Editing a nanobody against N-acylglucosamine-6-phosphate 2-epimerase

The target was N-acylglucosamine-6-phosphate 2-epimerase from an unclassified Ferrovum.

Target sequence: MLVSTFMVGIHHLNDAKLARQHGAQLIEAIHPTDSQSCMSLSELRLITKEFEDVCPVGAFCGEIPLESARWIEAIETLSAAAVDIIMLPIRPPGNLVSVLADTSHLTDLYPTCAVINPDHLPTELSMETLIAAIGGCHWMGICIELDHTLNEAELRALQGWIELIHESDLMAGLSVKQRDEELNTLEADFIRLPLAQLIS

Starting nanobody, numbered sequentially along the chain: EVQLVESGGGLVQPGGSLRLSCVGSGRFKHIYSMGWYRQAPGQEPEFLARIKSLDTAKYADSVKGRFTISRDLAKSTVYLQMDYLKPEDTAVYYCNAKWFFSSEEAWGQGTQVTVSS

Co-folded model of the target and the binder:
Amino acid sequence: MLVSTFMVGIHHLNDAKLARQHGAQLIEAIHPTDSQSCMSLSELRLITKEFEDVCPVGAFCGEIPLESARWIEAIETLSAAAVDIIMLPIRPPGNLVSVLADTSHLTDLYPTCAVINPDHLPTELSMETLIAAIGGCHWMGICIELDHTLNEAELRALQGWIELIHESDLMAGLSVKQRDEELNTLEADFIRLPLAQLIS
Amino acid sequence: EVQLVESGGGLVQPGGSLRLSCVGSGRFKHIYSMGWYRQAPGQEPEFLARIKSLDTAKYADSVKGRFTISRDLAKSTVYLQMDYLKPEDTAVYYCNAKWFFSSEEAWGQGTQVTVSS
């Protein structure tokens, strides 16, 4: 199946309207200037109100250390804004098992999609082990960040990871910085990209 | 491929109650919204209620206070509790679902509710 479903990152209400005009199936609210924070509650509420019953509105939690109290505060902000799906970066430098146990408790209340990056794993952790650990959290999906154009061997590895995600009964996403038509041959469920790449 | 199956309809006297169920199959855990509509003969479909993540519900004014939507995530089921039923509530009731990663909607086949003496 060719992937044609886009989750489009946006920073303001007007960006969200433009993304929808260009065919975004989901809108992902991302803080406009601070990668370590989620979007403000007031801006999130404008977006979720505008697109209520129009399309799902997701939000990026922020690049927050998973042991940090700020992580819980971000989740509470997204819940208060009635965000439909949480995009949660999983950066496993510490105690992965303990952190996932805490976050899996929260996923009983909120649809959650993990965002992971194969280029930034500690040496001892394989993508297969990380996917399996996240699969145990009973989340909605796993989105894999792609920092570069993949060669043939890397594309084959990616296809294998998508299959593992599907075996865990999760949706598989691919997050790109630039549109790449070769990814359409893979069995991913959605492409996550910036607004500029949808429009161009 | 996703299928929705309604049940719980039937004949009831005015003032009575019914509880409708809608069971989803397939990629159910990727649903972000489920709702209920009804259609009486010769009329346009009418929105009744829907429920989203975090159990946030929305109701049409015509049924607010009498109908309650709820869901059971473990059973992949959404419910519509209908109280103080009136003859004008007679209709075919439809379940609807929307998914996070698709523009498509799914609809059930409908269940008949008849309110008469």

All structures and effects described here came from structure prediction, and binding was never measured.

The first variant combined K29→S and Y32→G in the binder's CDR1 and was predicted to diminish binding sharply. K29 had hydrogen-bonded to the backbone of target W139 and D169, while Y32 had rested against target C55 and P56. The variant could not be placed reliably on the target, perhaps because serine lacks lysine's reach and glycine has no side chain to pack. The starting design remained the parent sequence, the best so far and the base for further edits.

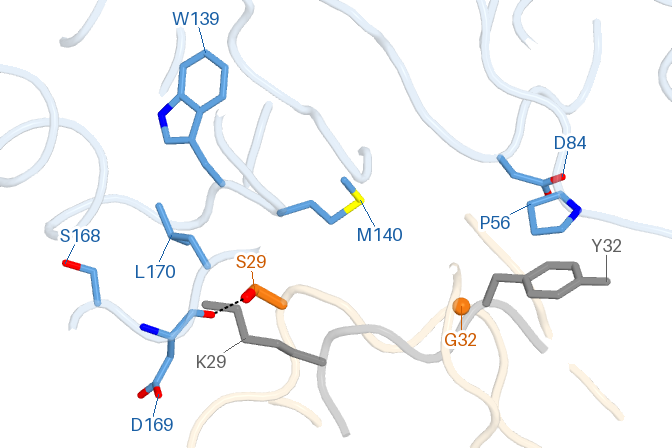
K29→S and Y32→G near target P56, W139 and D169, with old side chains in gray, new ones in orange and target residues in blue. Dashes in these pictures mark polar contacts in a single prediction; some don't hold up in repeat predictions, and the text doesn't count them.

Y32→W, paired with F100→Y in CDR3, was computed to be favorable. The larger tryptophan kept target C55 and P56, spread onto D53, V54 and D84, and hydrogen-bonded to D84. Y100 stayed against target P56, D84, P111 and M140 and added a hydrogen bond to the D84 backbone. Both rings can donate a hydrogen bond while packing, which probably suited a greasy patch bordered by an acid. Elsewhere, binder R27 lost its salt bridge to target D189, K29 gained one to D169, and K52 bonded to the target's E52 backbone. This variant became the parent sequence.

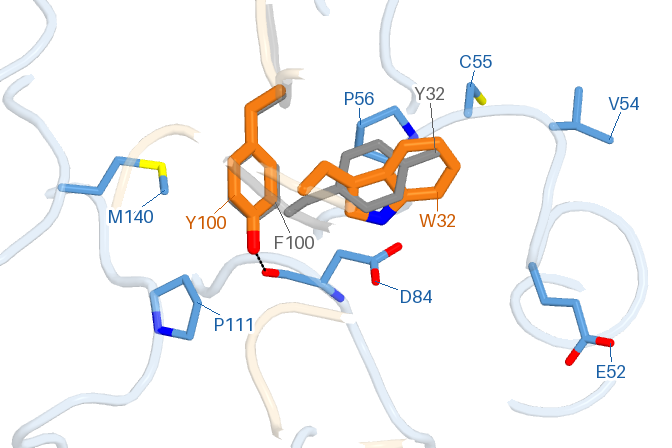
Y32→W and F100→Y beside target C55, P56, D84 and P111.

R50→K in CDR2, together with Y100→F, was predicted to diminish binding. Lysine preserved the salt bridge to target D53 and added a hydrogen bond to the E52 backbone. Phenylalanine still packed well but, lacking a hydroxyl, lost the bond to the target's D84 backbone, a plausible source of the decline. Binder W32 also slipped off target D53. Neither edit was kept.

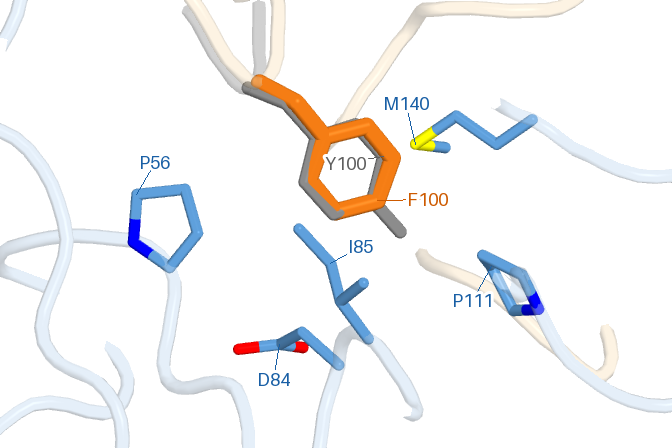
Y100→F among target P56, D84, I85, P111 and M140.

The CDR2 edits R50→Q and S53→Y were computed to be unfavorable and were discarded. Neutral glutamine could not replace arginine's salt bridge to target D53, and binder W32 again lost that residue. Y53 packed against target P111, which serine had only grazed, but this apparently did not compensate.

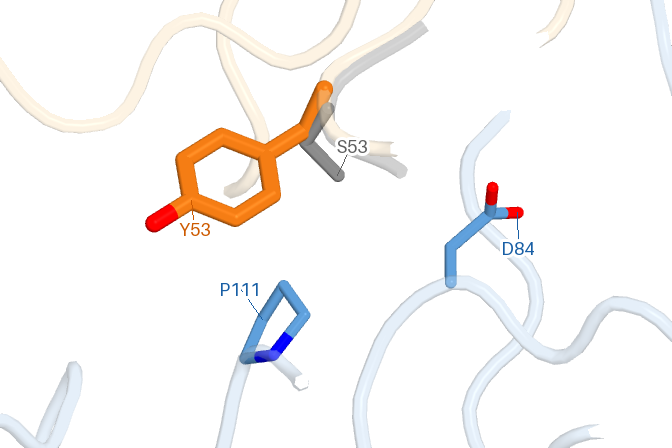
S53→Y near target D84 and P111.

With R50→P and Y100→W, binding was predicted to diminish greatly, and the parent sequence stood. No trustworthy complex emerged. Proline removed the charge that paired with target D53 and may have distorted the binder's strand, while tryptophan may have been too bulky for the site between target P56 and M140.

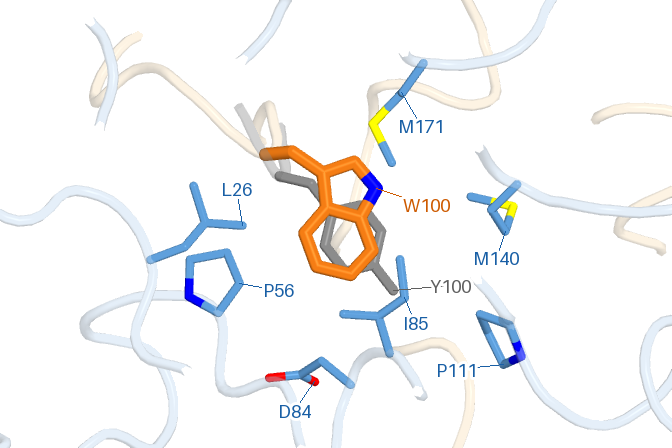
Y100→W among target L26, P56, D84 and M140.

H30→E in CDR1 and L54→I in CDR2 were together predicted to boost binding. Glutamate lay against target M171 much as histidine had. Isoleucine retained leucine's contacts with target Y110 and P111 and also reached A82 and D84, so its branching may have fitted this surface better, although neither edit was tested alone. Both entered the parent sequence.

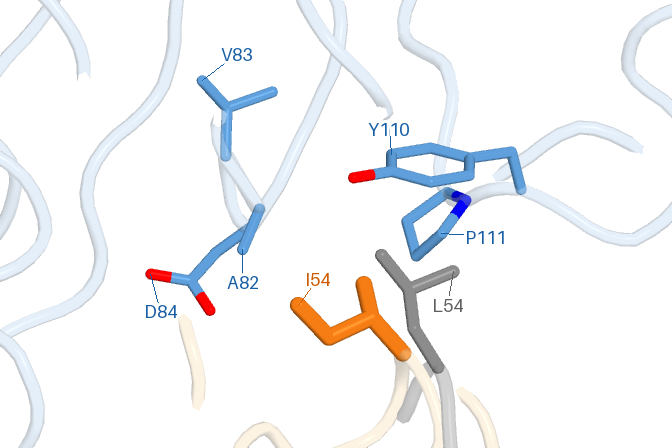
L54→I beside target A82, D84, Y110 and P111.

E30→S with S103→P in CDR3 was computed to be about neutral and was not adopted. Serine still touched target M171, and proline, like the serine it replaced, only brushed target Q25. Binder K29 lost its hydrogen bond to the target's D169 backbone at no evident cost. Position 30 did not seem to need a negative charge.

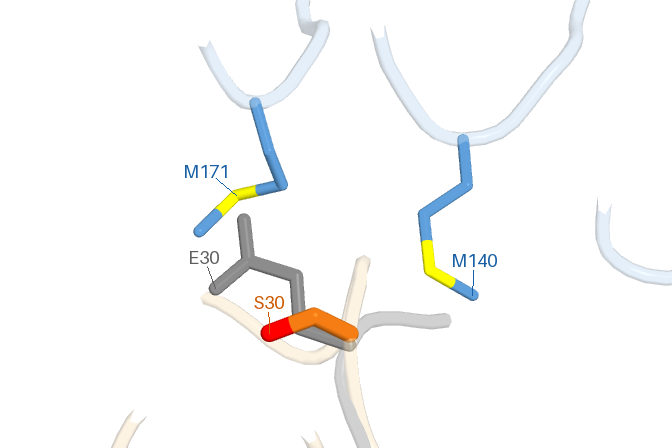
E30→S near target M140 and M171.

Combining R50→E with F101→M in CDR3 was predicted to diminish binding. Arginine's salt bridges to target E52 and D53 gave way to an acid close to D53, where repulsion would be expected, and binder W32 lost contact with D53. Methionine kept the backbone hydrogen bond to target T5 and much of the hydrophobic packing, though not that with M140. The pair was dropped.

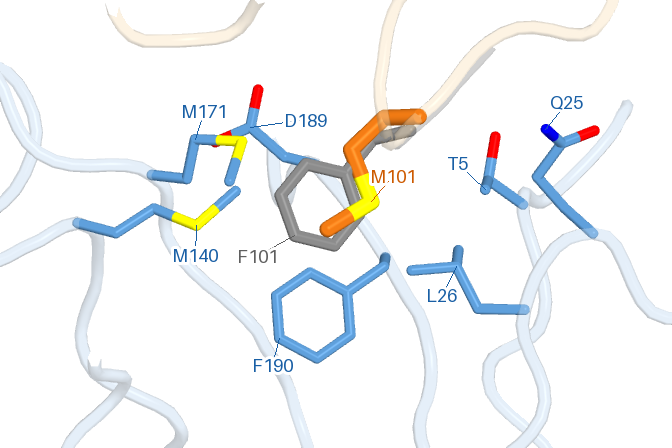
F101→M among target T5, L26, M171 and F190.

The CDR1 edits R27→M and K29→R left predicted binding essentially unchanged, so the parent sequence was retained. Neither arginine nor methionine at position 27 held a steady contact. R29 only skimmed the target and gave up lysine's hydrogen bonds to the W139 and D169 backbone, suggesting that those bonds contributed little.

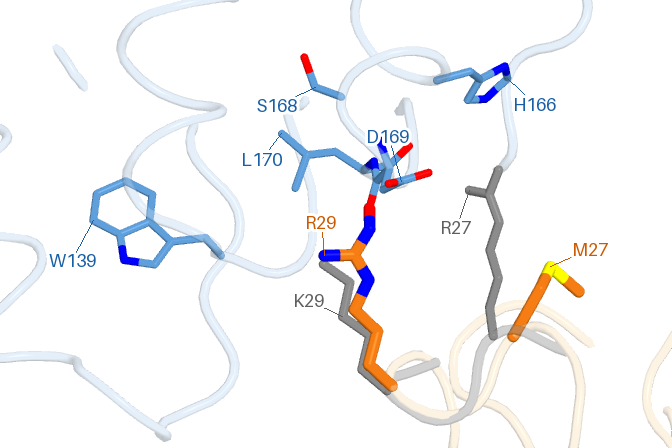
R27→M and K29→R near target W139, D169 and L170.

I54→V plus F101→Y was computed to be unfavorable and was set aside. The shorter valine no longer reached target A82. Tyrosine kept the backbone bond to target T5 and the contact with M171, but lost L26, M140 and F190. A hydroxyl was probably harder to accommodate in this nonpolar pocket than at binder position 100, where the target offered it a partner.

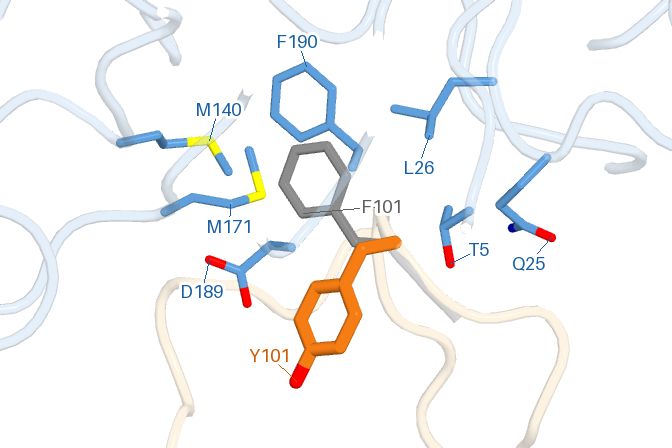
F101→Y among target L26, M140, M171 and F190.

For S53→V with F101→P, the computed effect was strongly unfavorable, and neither edit was carried forward. No reliable binding arrangement was found. S53 had scarcely met the target, so suspicion fell on proline, which removed the ring lying against target L26, M140, M171 and F190 and has no backbone NH to offer near T5.

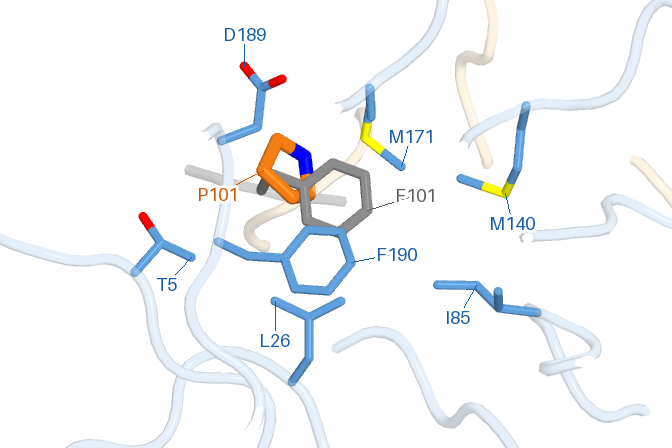
F101→P near target T5, L26, M171 and F190.

E30→T and the CDR2 edit K52→N were predicted to diminish binding and were not kept. Threonine maintained the contact with target M171. Asparagine, shorter than lysine and uncharged, lost both the salt bridge to target D84 and the hydrogen bond to the E52 backbone, which seemed the likelier cause. Binder I54 also came away from target D84, and Y100 from P111.

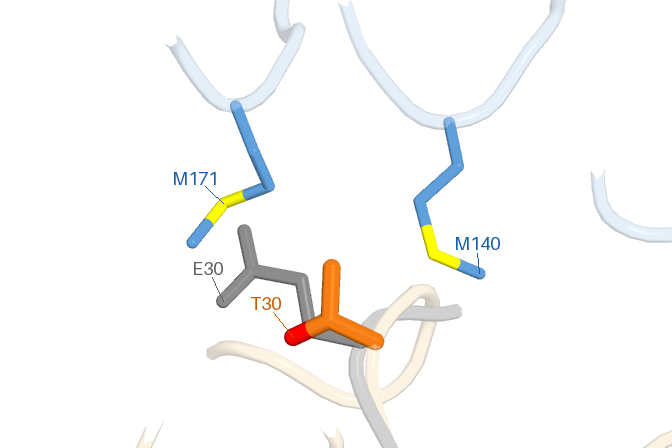
E30→T near target M140 and M171.

A variant carrying W32→H and Y100→G was computed to be highly unfavorable, leaving the parent sequence in place. It yielded no dependable complex. In the parent, both rings packed on target P56 and hydrogen-bonded to D84, so shrinking one and deleting the other probably hollowed out the center of the interface.

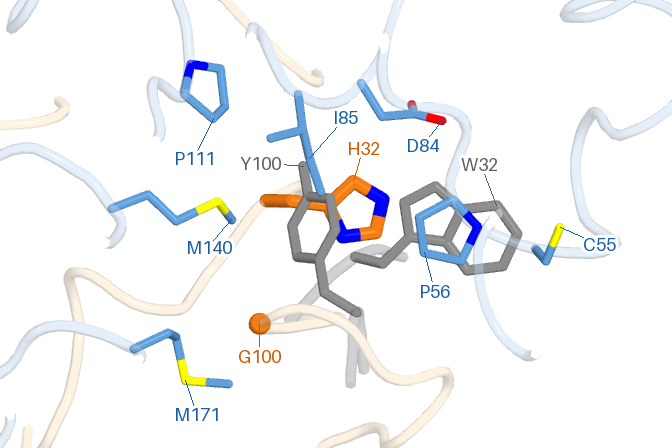
W32→H and Y100→G near target C55, P56, D84 and I85.

K52→I with Y100→N was predicted to diminish binding severely and was discarded. The binder's position on the target became uncertain. Isoleucine could not pair with the charge of target D84, and small, polar asparagine was presumably a poor substitute for a ring lying against target L26, P56, I85, P111 and M140.

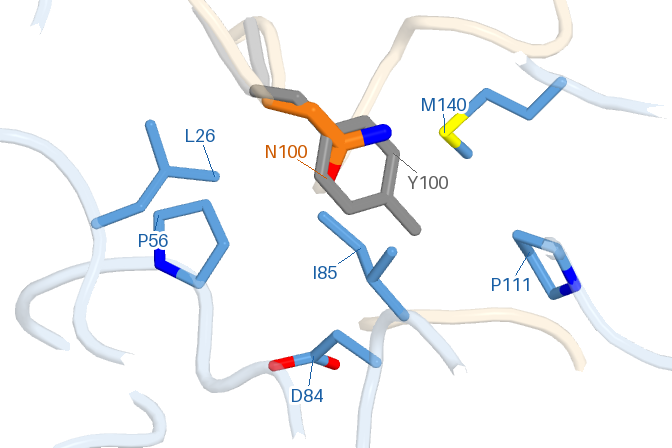
Y100→N among target L26, P56, D84, I85 and M140.

R50→K returned alongside Y100→S, and the pair was computed to be very unfavorable. Lysine held target D53 but not E52. Serine made only glancing contacts where tyrosine had packed, and the hydrogen bonds to target Q25 and D84 disappeared. Binder K58 gained a salt bridge to target E52 and S53 settled on P111, while I54 lost A82. The milder decline when K50 accompanied F100, albeit in an earlier parent, pointed to the missing ring as the main cost. The parent sequence was unchanged.

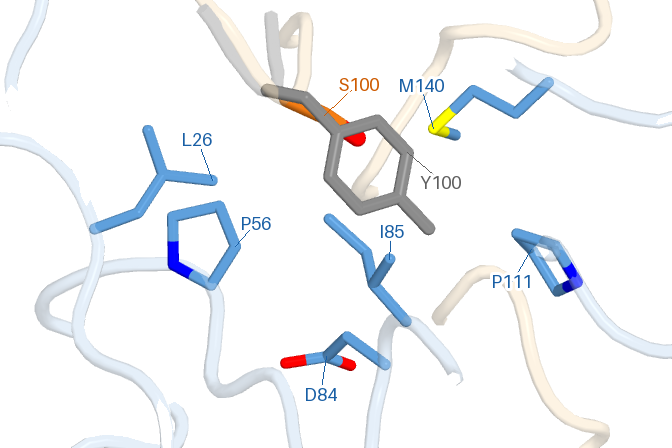
Y100→S among target L26, P56, I85 and M140.

S33→A in CDR1 and K52→L were predicted to diminish binding and were left behind. Position 33 had no stable target contact before or after. Leucine merely grazed target E52 and D84, losing lysine's hydrogen bond and salt bridge. As with asparagine, the outcome suggested that this acidic spot called for a positive charge.

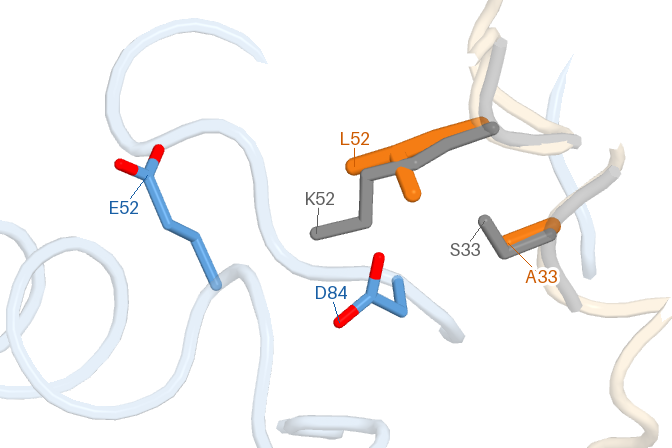
S33→A and K52→L with target E52 and D84.

The CDR3 edits K98→A and Y100→L were computed to be markedly unfavorable and were not adopted. K98 had made only slight contact with target D53, and alanine made no steady contact. Leucine packed on target P56 and M140 but lost tyrosine's other partners and its hydrogen bonds, while binder I54 lost target D84 and P111. Hydrophobicity alone seemed insufficient at position 100.

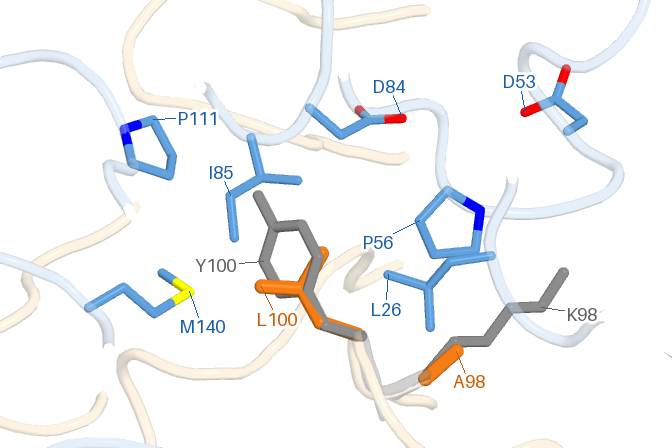
K98→A and Y100→L near target D53, P56, D84 and M140.

The best design overall carried H30→E, Y32→W, L54→I and F100→Y. It was predicted to bind far better than the starting nanobody, with a confidently modelled interface.

Final sequence: EVQLVESGGGLVQPGGSLRLSCVGSGRFKEIWSMGWYRQAPGQEPEFLARIKSIDTAKYADSVKGRFTISRDLAKSTVYLQMDYLKPEDTAVYYCNAKWYFSSEEAWGQGTQVTVSS

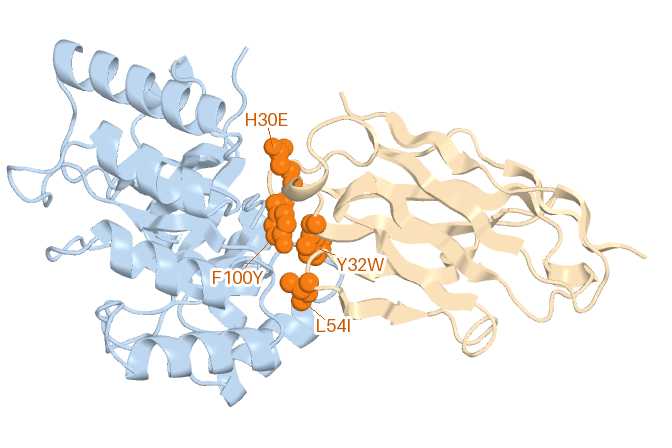
The final complex, with the target in pale blue, the binder in pale orange and side chains that differ from the start as orange spheres.

Because edits came in pairs, the preferences at single positions were inferences. The predictions favored an aromatic core on the binder: W32 over target D53 to P56 and Y100 among target L26, P56, I85, P111 and M140, each also hydrogen-bonding to D84, with F101 in the nonpolar pocket of target L26, M140, M171 and F190. Around it, they favored positive charges facing the target's acids, with R50 toward E52 and D53, K52 toward D84 and the untested K58 toward D53. Isoleucine at binder position 54 suited target A82, Y110 and P111, while binder positions 27, 30 and 103 appeared tolerant.

The predictions argued against shrinking the binder's rings at 32 and 100, replacing Y100 even with another aromatic, putting a hydroxyl or proline at 101, and removing or reversing the positive charge at 50 or 52.